The target is 5'-methylthioadenosine/S-adenosylhomocysteine nucleosidase (MtnN) from Buchnera aphidicola subsp. Baizongia pistaciae: MKKEIKKNYRIGIIAALQQEVQILFNKLKNYKINKISNITFYIGNIHNIHVVLAKSGVGKVFSGITCALLLQKYKVKFIINIGSAGSLNKNLKPGSIIIPTNVCYHDVNLTAFGYSIGQIKNCPKTFLSNTLMLKLTEKYLFENKIKYQKKLMISGDIFIDTCEKKSLLKKRFPKAIAVDMEAAAIAHVCYQFNIPILIIKSISDSSDINAADNFKYFINLASKNSSLVTINVLQTLFKNTKNILFDNNNRC

The starting binder is a 122-residue nanobody: EVQLLESGGGEVQPGGSLRLSCAASGFTFSSYYISWYRQAPGKQREWVSTITSGGSTNYAESVKGRFTISRDNAKNTLYLQMSSLRAEDTAVYYCARHYDLSSGEYYDFDYWGQGTLVTVKP

Predicted starting complex, target first:
């Protein structure tokens, strides 16, 4: 037994940089462009899915504002955060795929008030990715022999480019495999509005002394890989949405 | 099946030179970013150099000016020309392919070949 796809089901896709959105923008059909302040939104369709693609700018505030506008102005029902990340694992190479199960901040310290390192007041220790979308993404990756990792990713307004900073993060967050500057803020906004999130990142650097050069050199590869996984996830979601038996797992 | 086979390592005196090779098979070599990494005893594996599919190169600061990465797409071979070698260059050297999902050839995410040992003796 099958149900029809809702016409107004919208997915918001956020990345920080033009390189990170460009491939998805090139796939967007019948689009229009809207600017709110300095944030650009591209509204259209990918694989017959209604998509609002946003270039947020770098960091927690830019990504948080952009996510809130996606949820309240454009009424999106699901958020996908894409782009690049620095590696904290010794075996991850640039181009590797990461689909975090959970994210938290690395530059928040409220331990003086009894919270865990990285925990925001009145929030969980980590923000969770949507379980059903993780399983759907894993199925796509497995069936296509695409290797990936899923674990904790951490975010903060610091580009990690020294062995000292990297070592400190690995000590404080031993389960973290990658670091970025946006994902925890986006997930935090989604938590506040009870909206499911999926995070798809590709490694651009190793968060060490070579990180800036690696980022410049690998950003296009990381952007391509994260975008290609996302495009295929959207196609799989379209097929499942046509069945309308898709279960939206809102973790509380 | 993807294979990367490193060779050309050996013992050398400080200030000496070596040329490492990495023979590639089982994939469209010309379409991929390929890198050299190295691992000294008791240390983490570190990036040394990368060459893109388009032939652009980049180097870790510790080897810049002393090492040259190149590729021969007709022979499916990656090279690392090392000169002015120092004791701190002593390591096992690995070549590695980076995932490029547009190629459809991405099965060997975590493959690190056997490596080739470079020893710089005092």

The site on the target combines a helical stretch, carrying Y217, F218, L221, K224 and N225, with lysine-bearing loops around K93 and K147. The nanobody's Y33 and CDR2 lie against the helical stretch, while CDR3 reaches from there across both loops. Numbering is sequential along each chain and follows no antibody scheme.

All structures here are modelled, so read every effect on binding as a prediction, not a measurement. Each mutant is built on, and compared with, the best design so far, called the working design.

## Mutant 1: S31->D/I34->M

With S31->D/I34->M in CDR1, computed binding goes down sharply. Neither original residue has a steady contact with the target, and the mutant cannot be placed reliably, so contacts do not explain the loss.

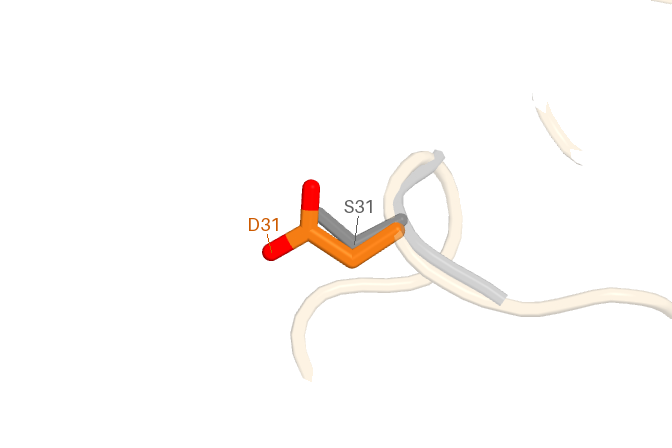
S31->D, with the old binder laid onto the new pose; close-ups show old side chains in gray, new ones in orange and target residues in blue, though none is near enough here. Throughout, dashed lines are the polar contacts of just the one model drawn; the text counts only contacts that most of the models share.

## Mutant 2: Y33->M/L101->Y

Y33->M/L101->Y is far less likely to bind, by the model. Y33 normally rests on target F218 and L221, and L101 on target I146, N225 and L228. The mutant has no dependable pose, perhaps because two largely hydrophobic patches are reshaped at once.

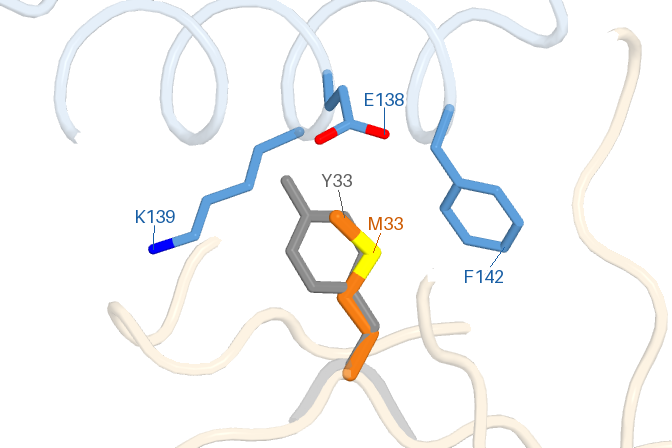
Y33->M, with the old binder laid onto the new pose, near target E138, K139 and F142.

## Mutant 3: R97->T/D108->Y

The CDR3 replacements R97->T/D108->Y make the modelled interaction stronger. R97 only grazes target K93, whereas T97 forms a backbone hydrogen bond with it. Y108 lies against target K147, where D108 had no steady contact. Removing a positive charge beside a lysine may help, but the two effects are not separated. This becomes the working design.

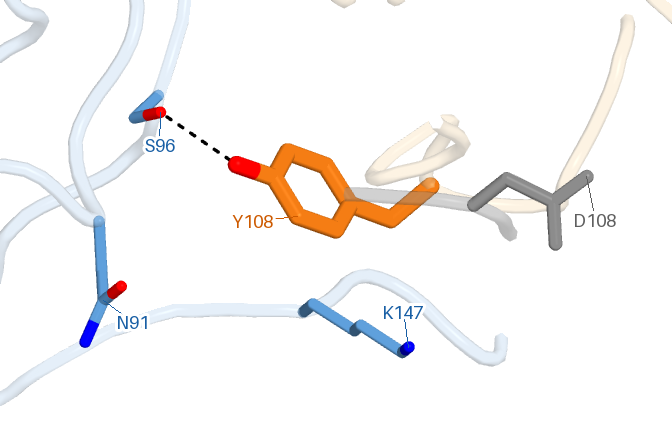
D108->Y with target N91, S96 and K147.

## Mutant 4: A96->Y/D100->E

After A96->Y/D100->E, computed binding is about unchanged. The longer E100 preserves the salt bridge to target K224. Y96 makes fuller contact with target K93, but T97 loses its backbone bond there, so gains and losses may cancel. Neither replacement is kept.

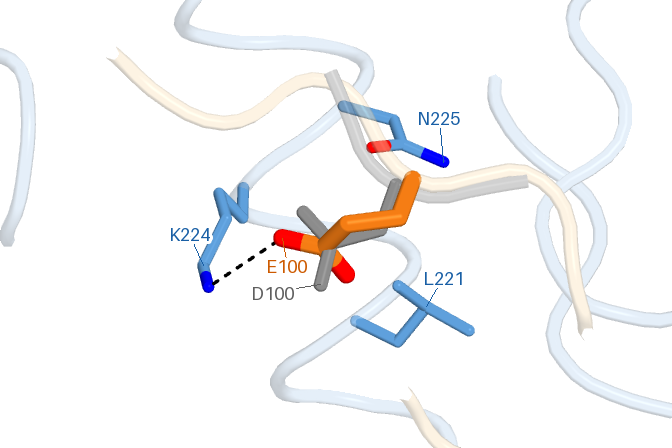
D100->E with target L221, K224 and N225.

## Mutant 5: Y107->T/Y108->D

Y107->T/Y108->D is expected to be a stronger binder. Position 107 gives up only a glancing touch on target K145. The restored D108 now forms a salt bridge with target K147, which it lacked in the starting design, and pairing charges plausibly serves better than laying a ring against the lysine. Both replacements carry forward.

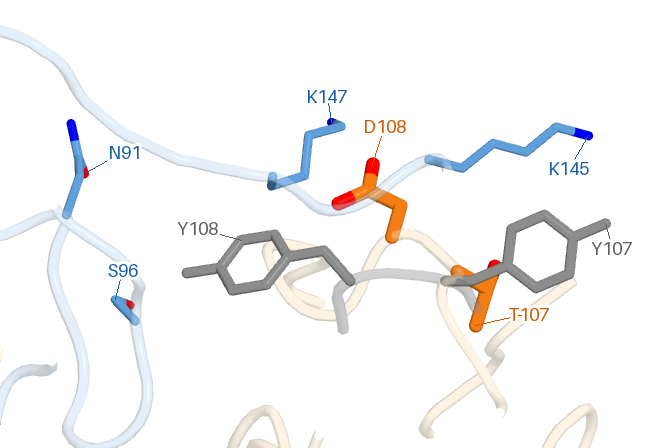
Y108->D and Y107->T with target N91, S96, K145 and K147.

## Mutant 6: I34->M/S102->D/T107->Y

The modelled interaction gets slightly weaker with I34->M/S102->D/T107->Y. Positions 34 and 107 make no lasting contact before or after. S102 hydrogen-bonds to target K224, while D102 merely rests against target K224 and L228. An acid placed near a lysine does not guarantee a salt bridge.

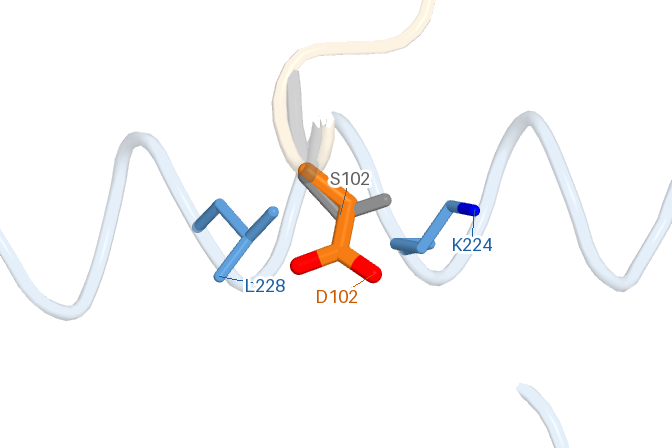
S102->D with target K224 and L228.

## Mutant 7: I34->M/T107->Y/D108->E

With I34->M/T107->Y/D108->E, computed binding goes down slightly. M34 stays off the target and Y107 just brushes target K145. E108 touches target K147 but loses the salt bridge, suggesting that the extra methylene misplaces the charge.

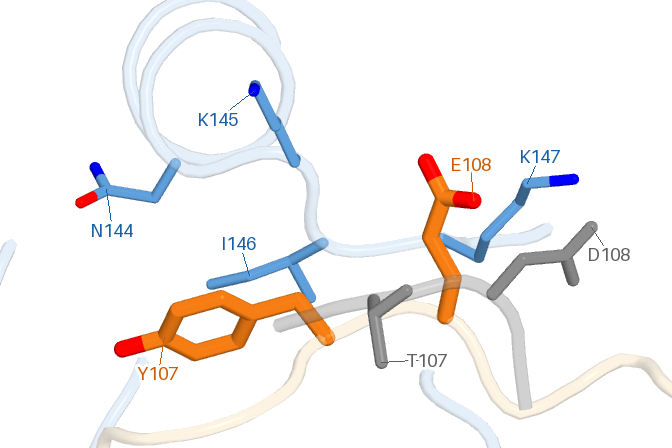
D108->E and T107->Y with target N144, K145, I146 and K147.

## Mutant 8: Y99->N/L101->Y

Y99->N/L101->Y is expected to be a weaker binder. Both positions keep their backbone hydrogen bonds to target N225. However, N99 loses the ring's contact with target K147, and the bulkier Y101 trades target L228 for I97. Neighbouring S102 also loses its hydrogen bond to target K224, so the loop may fit less well.

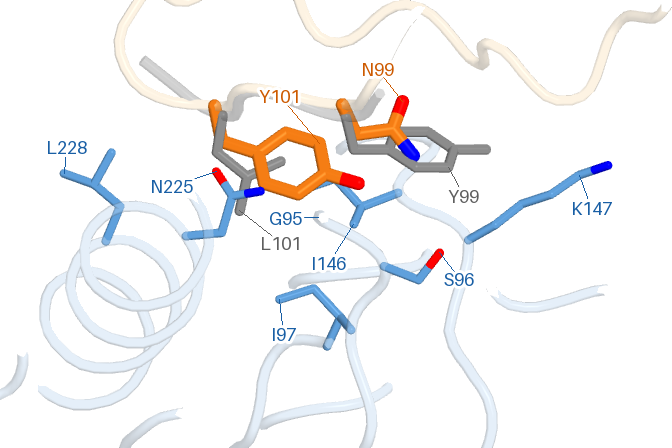
L101->Y and Y99->N with target I97, I146, K147, N225 and L228.

## Mutant 9: I34->M/T97->A/D108->Y

By the model, I34->M/T97->A/D108->Y is less likely to bind. M34 makes no steady contact, and A97 retains the backbone bond to target K93. Y108 reduces the salt bridge with target K147 to simple packing, and binder K64 loses its bridge to target D213. These lost charge pairs are a plausible cause.

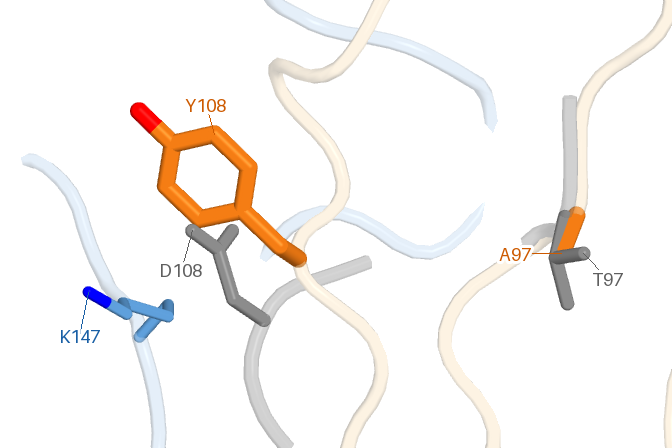
D108->Y and T97->A with target K147.

## Mutant 10: A96->Y/S102->Q

Computed binding goes down with A96->Y/S102->Q. Locally little seems amiss: Q102 keeps the hydrogen bond to target K224, and Y96 leans on target K93. Elsewhere, F109 loses its backbone bond to that same K93, and L101 and Y106 lose some packing, so the larger side chains may displace CDR3.

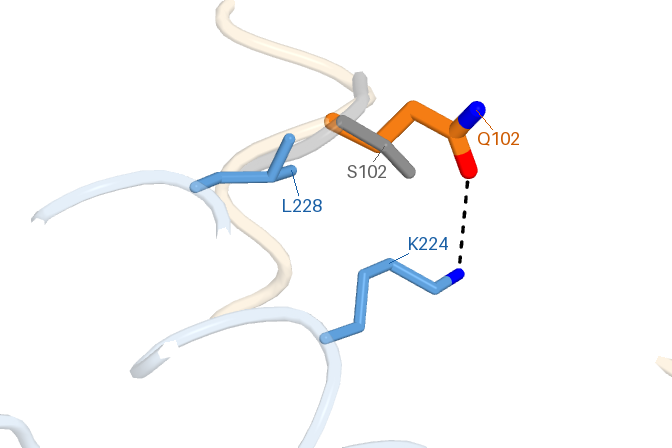
S102->Q with target K224 and L228.

## Mutant 11: I34->M/T107->Y

I34->M/T107->Y makes the modelled interaction slightly stronger and becomes the working design. Neither position holds a contact with the target, leaving the gain unexplained. Mutants 6 and 7 differ from this one only by D102 and E108 respectively, which ties their small setbacks to those residues.

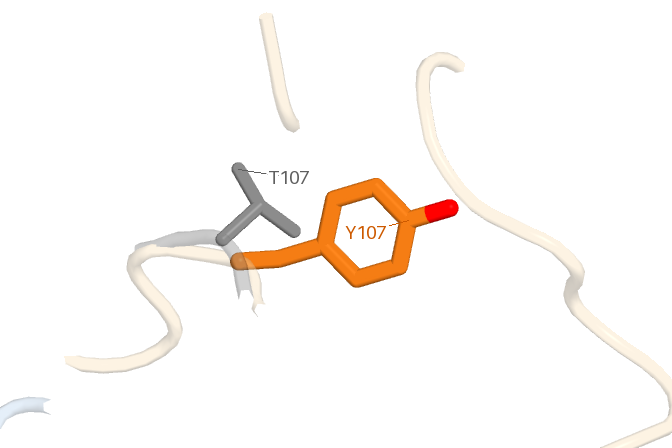
T107->Y, with no target residue close enough to draw.

## Mutant 12: M34->I/Y107->T/D108->Y

M34->I/Y107->T/D108->Y is expected to be a much weaker binder. Y108 still touches target K147 but cannot pair with its charge. The other two replacements only undo a slight gain, which points to position 108 as the main cost.

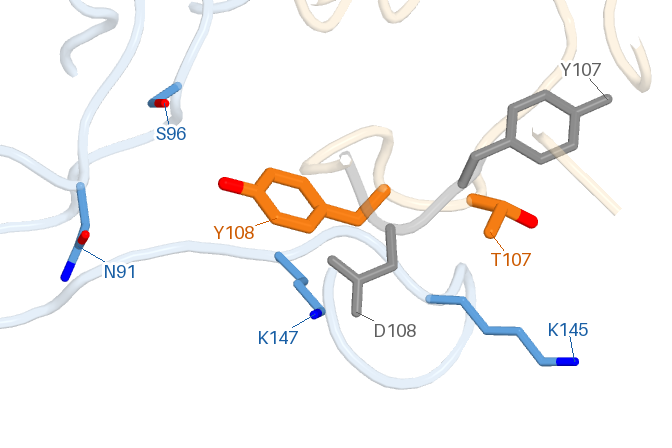
D108->Y and Y107->T with target N91, S96, K145 and K147.

## Mutant 13: D108->L

With D108->L alone, computed binding goes down steeply. Leucine resembles aspartate in shape and still lies against target K147, but the salt bridge is gone, as is the backbone bond from F109 to target K93. This single replacement argues that packing cannot stand in for charge here.

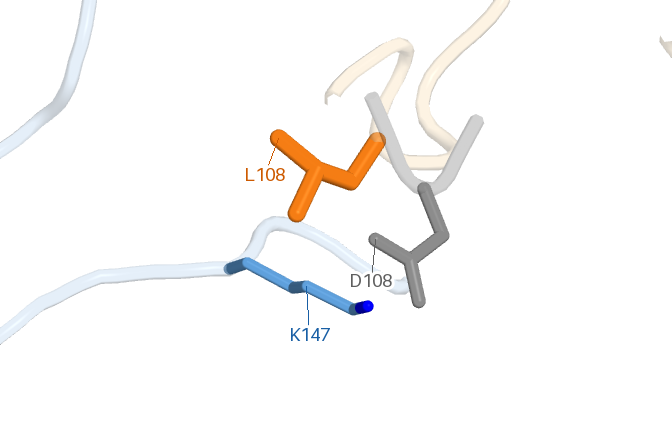
D108->L with target K147.

## Mutant 14: D108->H

D108->H leaves the nanobody less likely to bind, by the model. Histidine keeps neither the salt bridge nor the packing with target K147, and Y99 loses hold of that lysine too. The result again fits a need for a short acidic side chain.

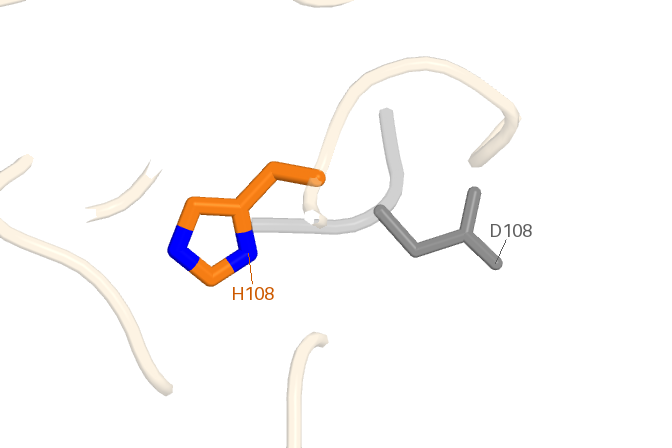
D108->H, with the old binder laid onto the new pose and no target residue close enough to draw.

## Mutant 15: T50->V/T52->Y

The modelled interaction gets much weaker with T50->V/T52->Y in CDR2. Both threonines sit against target Y217, and T50 also meets target F218. No reliable pose emerges for the mutant. Valine is about the size of threonine, so crowding by the tyrosine is the likelier cause.

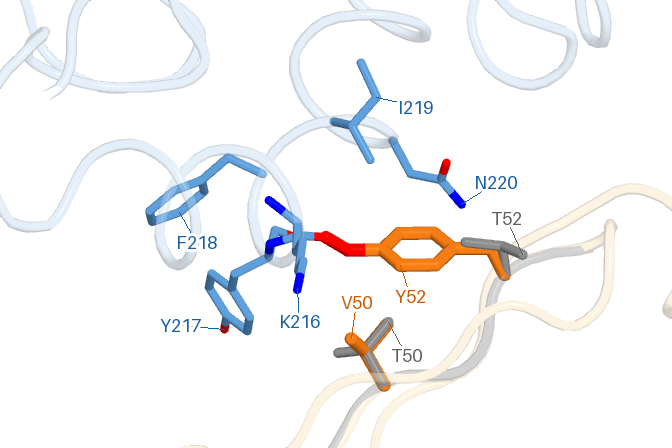
T52->Y and T50->V, with the old binder laid onto the new pose, near target K216 through N220.

## Mutant 16: D108->Y/F109->M/Y111->V

For D108->Y/F109->M/Y111->V, computed binding goes down. Position 108 lets go of target K147, and positions 109 and 97 both lose their backbone bonds to target K93. V111 only skims that lysine, apparently too little to offset looser contact with both target loops.

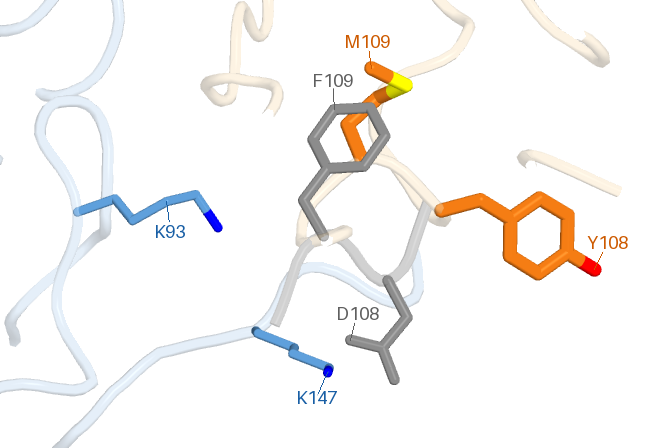
D108->Y and F109->M with target K93 and K147.

## Mutant 17: T50->V/T52->S/T97->A/Y106->V/F109->Y

T50->V/T52->S/T97->A/Y106->V/F109->Y is slightly more likely to bind, by the model. V50 keeps the packing on target Y217 and F218, while the small S52 and A97 preserve their backbone bonds. Position 106 shifts from target N144 and I146 to K145. Y109 adds contact with target S96 and K147, including a hydrogen bond to the latter's backbone. All five enter the working design, though none can be credited alone.

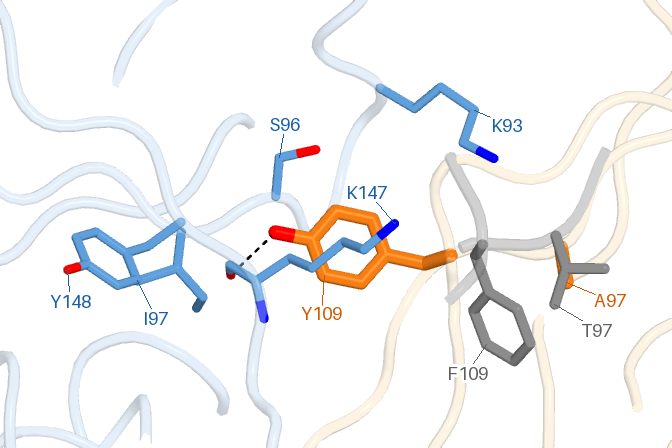
F109->Y and T97->A with target K93, S96, I97, K147 and Y148.

## Mutant 18: V50->Y/N58->K

With V50->Y/N58->K, the nanobody is expected to be a far weaker binder. V50 and N58 both lie against target Y217, and the model finds no convincing placement once they change. Two larger side chains may overfill this aromatic face, although the added charge could also matter.

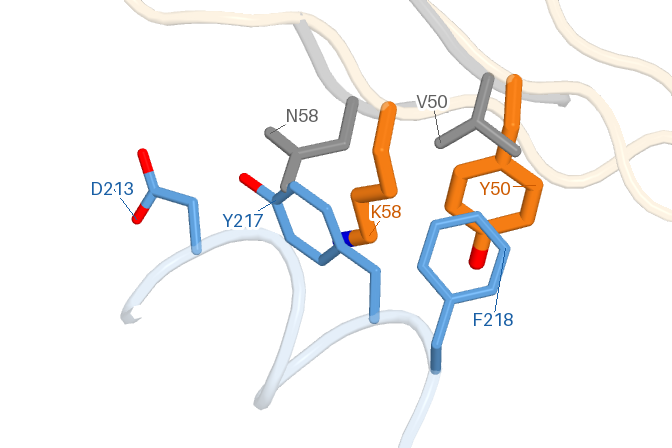
V50->Y and N58->K with target D213, Y217 and F218.

## Mutant 19: A96->T/A97->S/S103->T

Computed binding goes up with A96->T/A97->S/S103->T. Where A96 simply touches target K93, T96 hydrogen-bonds to it. S97 keeps the backbone bond to that lysine, and position 103 remains off the target. A small polar partner for the lysine is a plausible benefit, though it is not tested alone. All three replacements are kept.

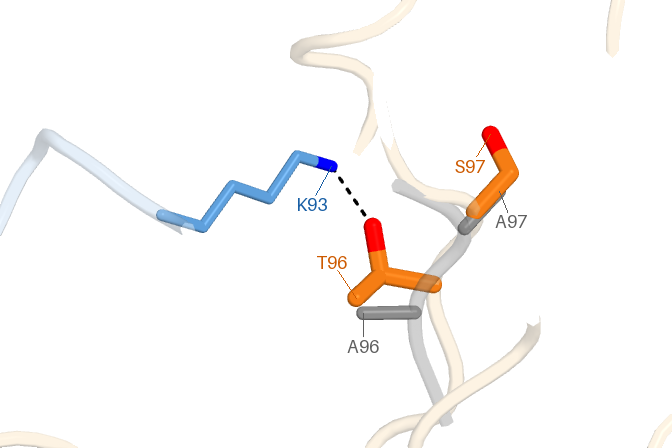
A96->T and A97->S with target K93.

## The resulting design

Mutant 19 is the best design overall and is expected to be a far stronger binder than the start, with a confidently modelled interface. Its net replacements are I34->M/T50->V/T52->S/A96->T/R97->S/S103->T/Y106->V/F109->Y.

Its sequence is: EVQLLESGGGEVQPGGSLRLSCAASGFTFSSYYMSWYRQAPGKQREWVSVISSGGSTNYAESVKGRFTISRDNAKNTLYLQMSSLRAEDTAVYYCTSHYDLSTGEVYDYDYWGQGTLVTVKP

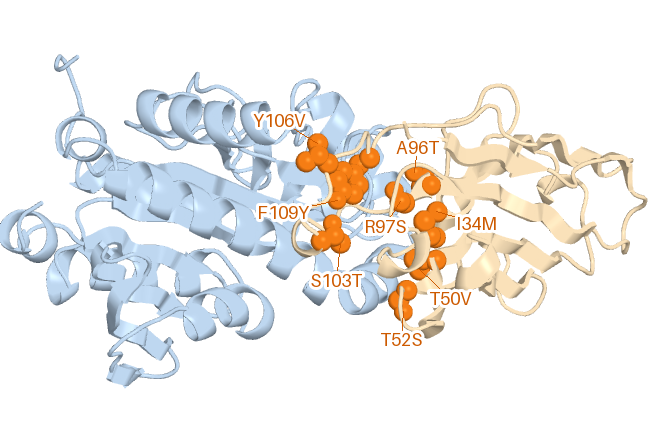
The whole final complex, with the target pale blue, the binder pale orange and side chains that differ from the start as orange spheres.

## What the predictions favor

The predictions favor a well-fitted polar partner for each of three target lysines. The clearest case is target K147, which pairs with aspartate at binder position 108. Once that bridge is present, glutamate is somewhat worse, and leucine, histidine and tyrosine are plainly or far worse. Target K93 suits small residues such as binder T96 and S97, along with a backbone bond from the aromatic residue at 109. Target K224 is met by an acid at binder position 100 and serine at 102.

On the helical face, the favored designs keep binder Y33 against target F218 and L221, with compact side chains at binder positions 50 and 52 beside target Y217. They also retain binder Y99 and L101, which combine packing with backbone bonds to target N225, although these positions are only changed in combination.

The changes to avoid are those that break the salt bridge at binder position 108 or add bulk at 50, 52, 58, 101 or 102. The target appears to reward side chains of suitable length and charge more than added contact alone.